Side-chain replacements in a minibinder against a TetR family regulator

The target is a transcriptional regulator of the TetR family.

Target sequence: MGHREDLLEGAKRCLLDKGFVRTTARDIVKESGTNLASIGYHYGSKDKLLAEAYVSLVEGLSDDFTPAAGTAGATEPGSLDRFQEVWSNIIDTMQQPDSLWRLSMEIVAMGDQLPTVRDHLAEAQREAGRGIIPLFLGGREEDVPEDDVDTVGQFYNALMTGLICQHVFDPTTAPTAQQLTEGFRRVIAASKP

Starting binder sequence: SNSIKILKDLLGLAVLAEMNKDDDEIYERIKKIMEKYKDNSDDPFIKRKASKILDFLKEIKGN

This is the structural model for those sequences.
């Protein structure tokens, strides 16, 4: 239990509290009970320490979760009840105090400025949309038409991004799954060919 | 639902691997995490995405 471990644990707490951009070396030193020289000595830089801390946070995550498409609750695939159920489950994870949603979103946004990463992030984002579709509409990911990936998948991705921002910035006024679903229903009802 | 959260976390790791591509220690830890998810996750969606990220990791290390 030396300064290296104390620094790592302090950096992890700082990341969860303030994120990458706002965490300073002084924050880490205060949180860890160490000193500025220790960061350089053990990790080389604040940025490397924060990278190691993020890696450690993800290493500690459980992968115990419900299997993907076709195993959702009793709601009918494609229904508004399914829409609400899926978003309710997703929103619940955004409200967990130890959730990495803000932190991971911050890092992914940073990657947009790196050309090689940006291309892979765009593909990964499109594939995330492909993976989400069965949660709402049923079926298997490999059977999703490309047209749906580019429309329905992107629609879900946009909603996801918006919900994260709303829940991060103002959780007391962010929409519930019920409000989101009623909004969606009203937009559809107002739409005419 | 937790699958989408986990994917964001894994994508964050992929970004960090690129940002620290000259650091073998960070790279190997990230690779090991991806292998863990590829091999052991109960979620086929997560397994497939981890596998794709492992392919990306090979590319940034110099093909």
């Amino acid at each position: 239990m030396g300064h290296r471990e104390d620094l790592l644990e302090g950096a992890k707490r700082c990341l969860l509290d303030k994120g990458f951009v706002r965490t300073t070396a002084r924050d880490i030193v205060k949180e860890s009970g160490t000193n500025l020289a220790s960061i350089g000595y053990h990790y080389g830089s604040k940025d490397k320490l924060l990278a190691e801390a993020y890696v450690s946070l993800v290493e500690g995550l459980s992968d115990d979760f419900t299997p993907a498409a076709g195993t959702a609750g009793a709601t009918e695939p494609g229904s508004l009840d399914r829409f609400q159920e899926v978003w309710s489950n997703i929103i619940d994870t955004m409200q967990q105090p130890d959730s990495l949603w803000r932190l991971s979103m911050e890092i992914v946004a940073m990657g947009d400025q790196l050309p090689t990463v940006r291309d892979h992030l765009a593909e990964a984002q499109r594939e995330a949309g492909r993976g989400i579709i069965p949660l709402f509409l049923g079926g298997r990911e490999e059977d999703v038409p490309e047209d749906d990936v580019d429309t329905v998948g992107q629609f879900y991705n946009a909603l996801m991004t918006g919900l994260i921002c709303q829940h991060v910035f103002d959780p007391t006024t962010a929409p519930t799954a019920q409000q989101l679903t009623e909004g969606f229903r009203r937009v559809i009802a107002a739409s005419k060919p | 639902s937790n699958s989408i959260k986990i994917l964001k976390d894994l994508l964050g790791l992929a970004v960090l691997a690129e940002m620290n591509k000259d650091d073998d220690e960070i790279y190997e830890r990230i690779k090991k995490i991806m292998e863990k998810y590829k091999d052991n996750s109960d979620d086929p969606f997560i397994k497939r995405k981890a596998s794709k990220i492992l392919d990306f990791l090979k590319e940034i290390k110099g093909n």

All structures here are computed, and each verdict on binding is a prediction from the modeled interface, not a measurement.

When D9A and E25Q are introduced into the starting binder, the predicted complex is tighter. In helix 1, A9 gives up the aspartate's contacts with target S104 and L100 but keeps its packing on V58 and its backbone hydrogen bond to Y54. In helix 2, Q25 removes a negative charge near target E52. Either change could help, by sparing the cost of burying a charge or by easing repulsion. This design becomes the template, the best so far and the base for further replacements.

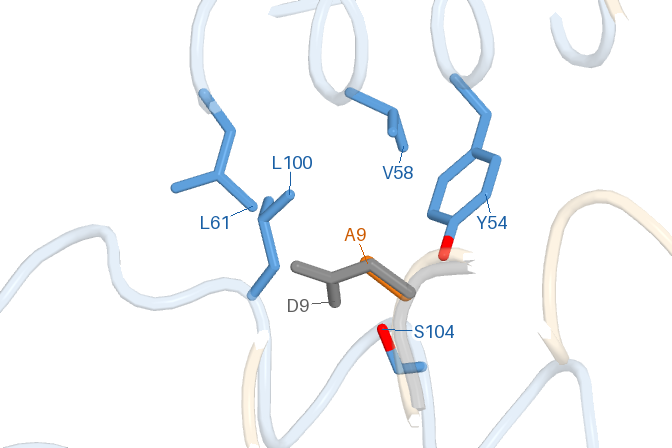
D9A beside target Y54, V58, L100 and S104, with the old side chain gray, the new one orange and target residues blue. Each close-up shows one of several predicted models, with close polar atoms joined by dashes; the text goes by what most predictions agree on, which may be fewer bonds.

A14M with Y37R receives a favorable prediction for binding. In helix 1, methionine reaches target H120 and L121, where alanine made no steady contact. In helix 2, position 37 trades packing on target S62 and F65 for a hydrogen bond to the L61 backbone and a salt bridge with D63, which binder K36 gives up. Both new side chains plausibly contribute, and both enter the template.

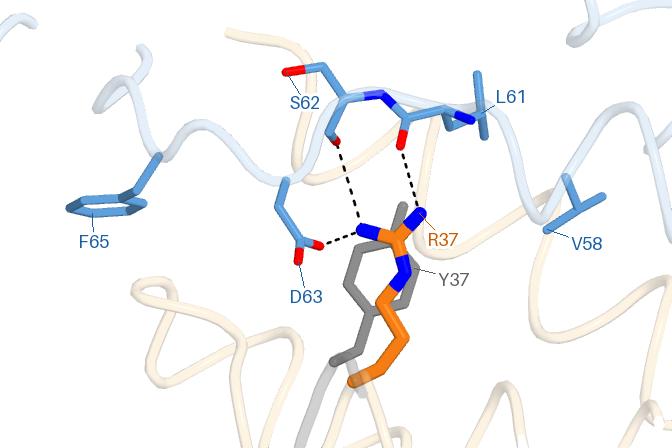
Y37R with target L61, S62, D63 and F65.

The binder with E18K and E59M is expected to bind less avidly than the template. Position 18 in helix 1 still touches target V117 but loses its hydrogen bond to T116. Position 59 in helix 3 exchanges a hydrogen bond to target H120 for simple packing. Either lost bond could matter, and the template stays.

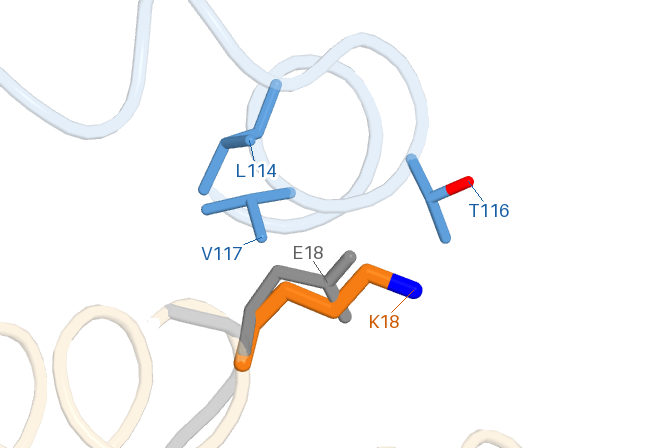
E18K with target L114, T116 and V117.

Computed against the template, D23S with R37D is strongly negative for binding. Serine at loop position 23 loses the salt bridge to target K48. Aspartate at 37 loses the bonds to target L61 and D63 and brings a negative charge toward that acidic loop, a likely penalty. Binder D22 and K36 take over the salt bridges, apparently without making up the loss. Neither replacement is kept.

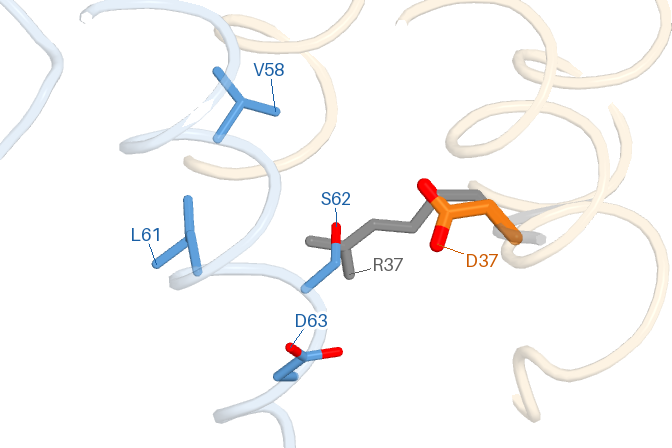
R37D with target L61, S62 and D63.

In this model, N20G with F45V leaves the binder much worse at binding. N20 only grazes target A51, but glycine may loosen the end of helix 1. In helix 3, F45 lies against target A128 and G131, whose small side chains leave room for a ring. Valine touches G131 and E141 but misses A128, as binder L7 now does too. Lost packing and a less stable helix are both possible causes, and the template stands.

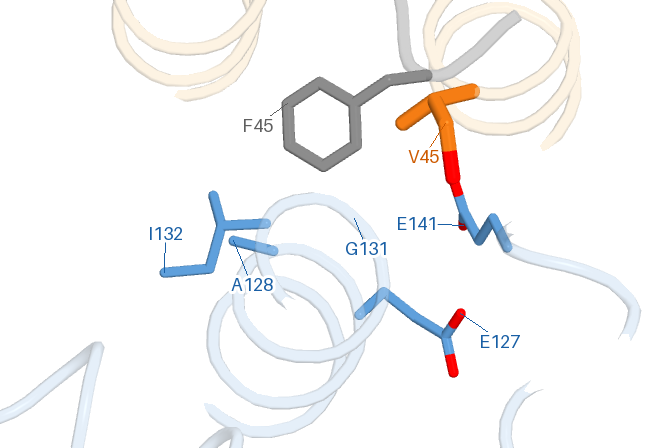
F45V with target A128, G131 and E141.

When I4E and E59D are introduced, the predicted complex is about as tight as before. Glutamate at 4, early in helix 1, keeps target W101 and M160 but loses I90 and I132. The shorter D59 drops the hydrogen bond to target H120. That bond seems dispensable, which casts suspicion on E18K in the earlier pair. The template is unchanged.

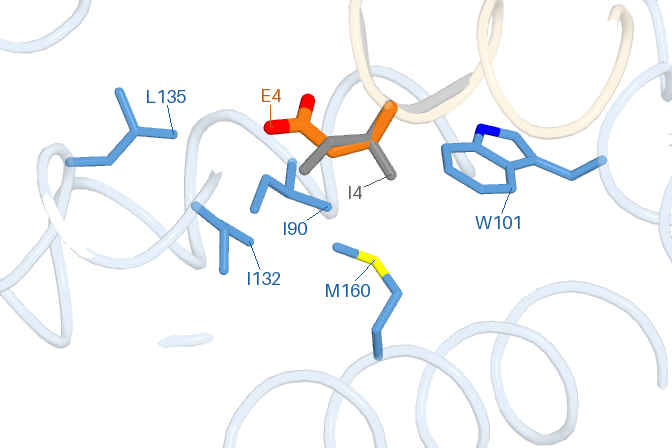
I4E with target I90, W101, I132 and M160.

L7I with L13M, both in helix 1, draws an unfavorable prediction. I7 slips almost clear of target A128. M13 meets the same target Y54, V55 and V58 as leucine, while binder M14 and L16 lose contact with target L121 and F20, respectively. The helix may sit less snugly, and the pair is discarded.

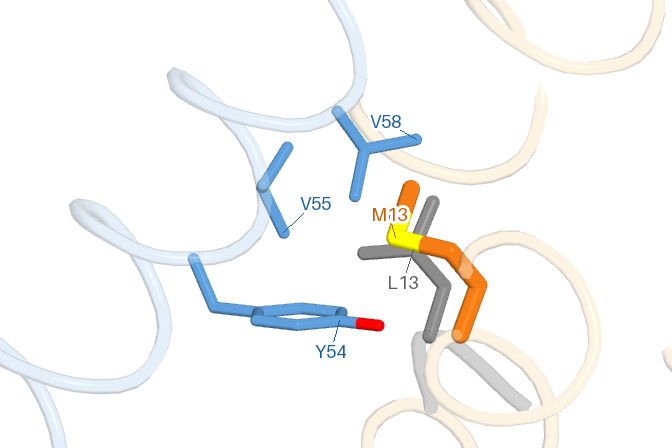
L13M with target Y54, V55 and V58.

The binder carrying S1H and R29Q is predicted to bind less avidly than the template. Histidine at the N-terminus gains packing on target T66 and L135. In helix 2, however, R29 bridges target E52 and E59 and rests on V55, whereas neutral glutamine forms neither salt bridge. That loss probably outweighs the gain, and neither replacement is retained.

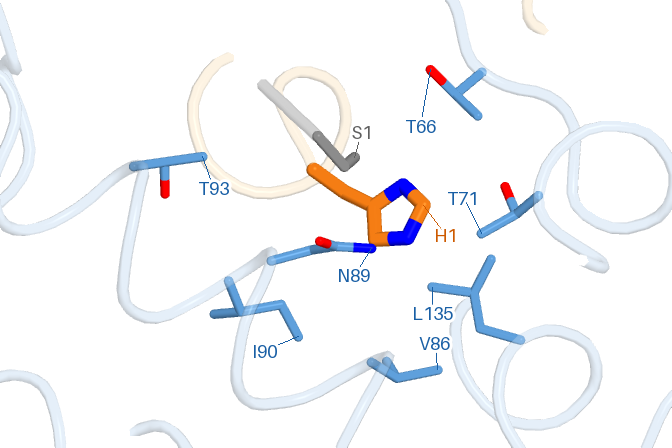
S1H with target T66, N89, T93 and L135.

L7I with L16M is computed to be flat for binding. I7 has no steady target contact, while M16 in helix 1 preserves leucine's packing on target F20, A51, Y54 and I107. Both appear tolerated, making L13M the likelier cause when L7I was tried before. The template remains.

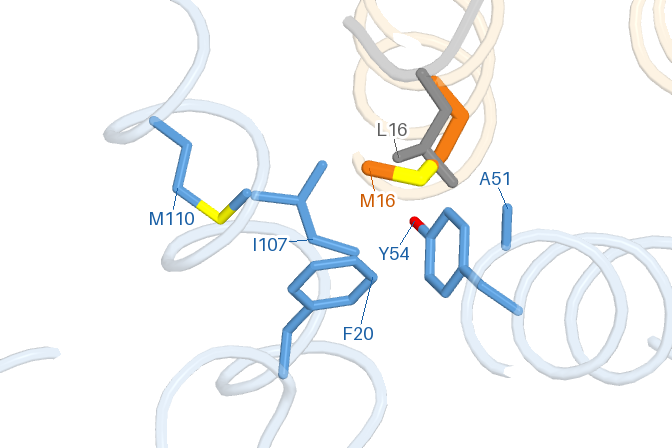
L16M with target F20, A51, Y54 and I107.

In this model, L16M with I33G appears to worsen binding. M16 again keeps the same partners, but glycine at 33 removes packing on target E59 and may destabilize helix 2. Since L16M was tolerated in another pairing, I33G is the stronger suspect. Both are set aside.

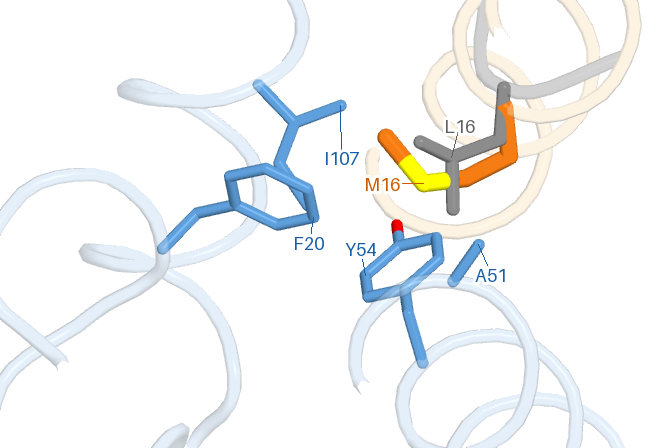
L16M with target F20, A51, Y54 and I107.

When K8L and D42K are introduced, the modeled complex is tighter. K8 in helix 1 packs only on target W101, whereas leucine also reaches S104, M105 and V108, suiting this largely nonpolar patch. Loop residue K42 gains a backbone hydrogen bond to target D63 and removes a negative charge from its vicinity. The two contributions cannot be separated, and this design becomes the template.

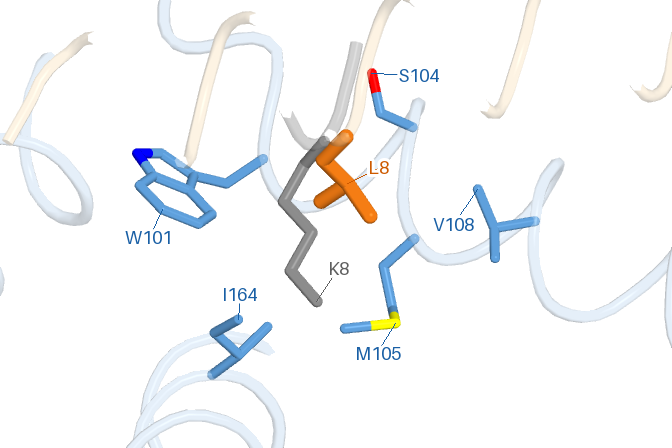
K8L with target W101, S104, M105 and V108.

The prediction for L13Y with R29H is strongly unfavorable. Y13 keeps leucine's partners and adds hydrogen bonds to target E59 and the V55 backbone, but its bulk may displace helix 1, since binder L8, L11 and M14 all lose some packing. H29 hydrogen-bonds to target E52 but forfeits both salt bridges. New hydrogen bonds need not compensate for such losses, and the template holds.

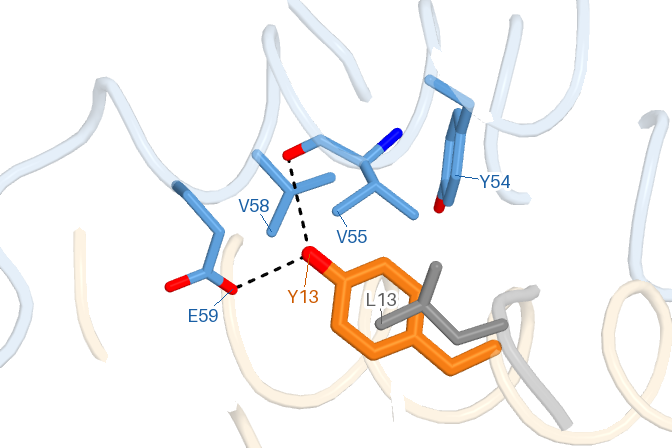
L13Y with target Y54, V55, V58 and E59.

The binder with I4N and K5G is expected to bind about as avidly as the template. N4 keeps target W101 and M160 but loses I132. G5 loses a hydrogen bond to target Q96 and most of its contact with W101. The start of helix 1 seems forgiving, and the template is unchanged.

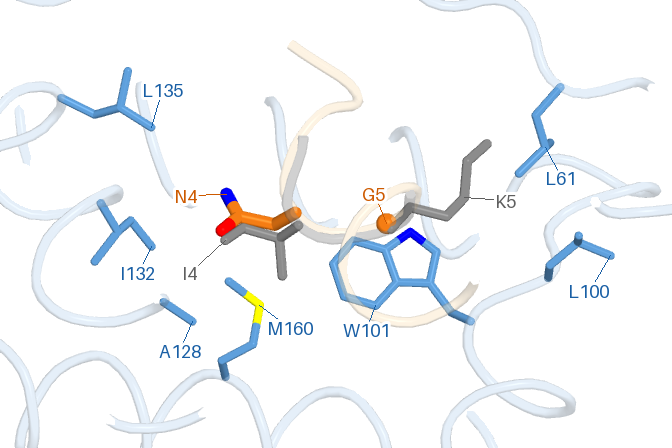
I4N and K5G with target W101, I132 and M160.

Computed against the template, M19G with K49H is flat for binding. Glycine near the end of helix 1 gives up packing on target M110, while H49 in helix 3 extends its contacts from target E127 to A124 and A128. The changes may offset each other or may both be minor. Neither is adopted.

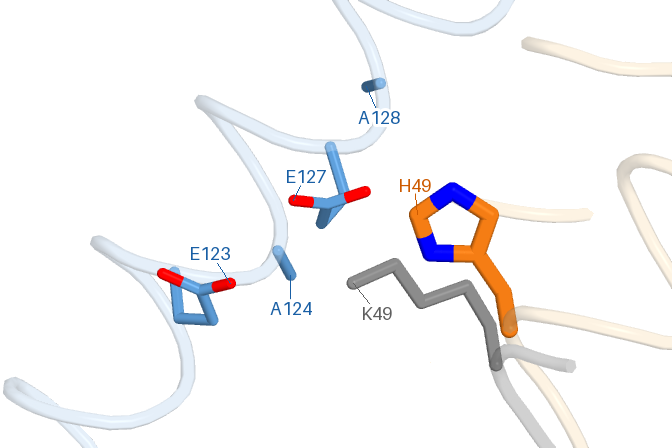
K49H with target A124, E127 and A128.

In this model, I33V with S41Y leaves the binder worse at binding. The smaller V33 still packs on target E59, while tyrosine at loop position 41 loses serine's hydrogen bond to target D63 and finds no steady partner. The lost bond is the more visible cause, though a looser fit at 33 may contribute. The template stays.

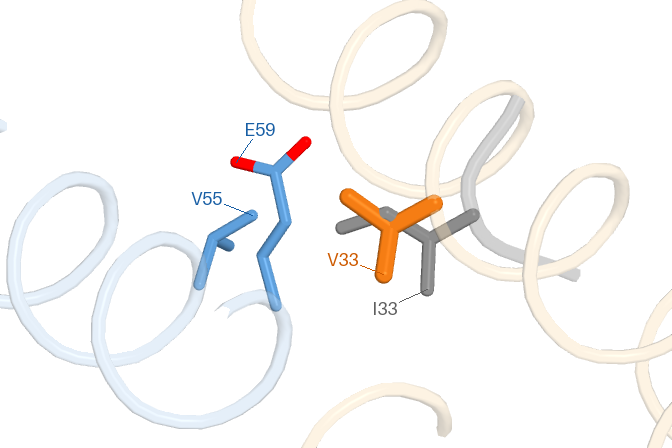
I33V with target V55 and E59.

When A9Q and L13Y are introduced, the predicted complex is much weaker. Both residues lose contact with target Y54 and now touch E59. The whole binder shifts, pulling its K5 off target W101 and its L8 off S104 and M105. Two larger side chains on one face of helix 1 probably crowd the interface, and the pair is rejected.

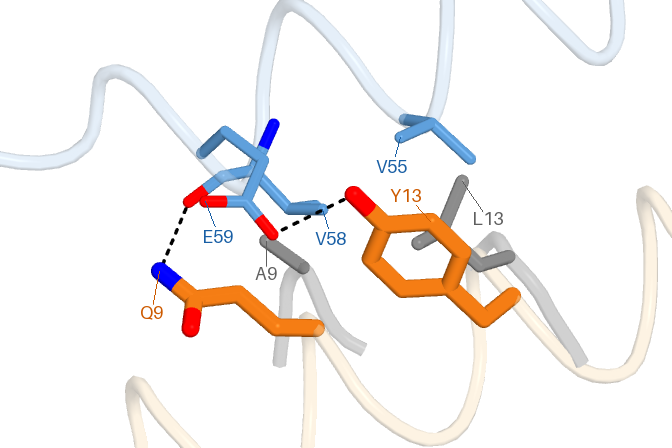
A9Q and L13Y with target V55, V58 and E59, the old binder laid onto the new pose.

The best design overall carries K8L, D9A, A14M, E25Q, Y37R and D42K. It is predicted to bind far better than the starting binder, with a confidently modeled interface.

Final binder sequence: SNSIKILLALLGLMVLAEMNKDDDQIYERIKKIMEKRKDNSKDPFIKRKASKILDFLKEIKGN

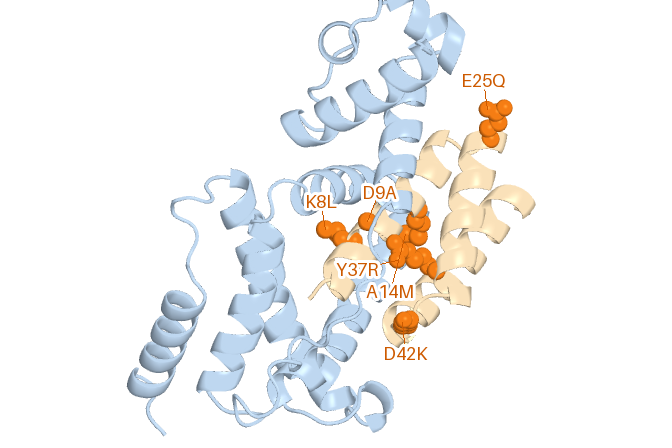
The whole final complex, with the target pale blue, the binder pale orange and side chains that differ from the start as orange spheres.

The predictions favor a nonpolar face on binder helix 1: leucine at 8 against target W101, M105 and V108, a small residue at 9, leucine at 13 against target Y54, V55 and V58, methionine at 14 by target H120 and L121, and leucine or methionine at 16. Around this face, they favor binder R29 and R37 toward target E52, E59 and D63, serine at 41, and no negative charge at 25 or 42. Binder E18, D23, I33 and F45 are also worth keeping. Since all replacements come in pairs, each preference is an inference.

Binder positions 4, 5, 7, 19, 49 and 59 appear more tolerant. The predictions argue against bulky residues at 9 and 13, an acid at 37, loss of the arginine at 29, and glycine at 20 or 33.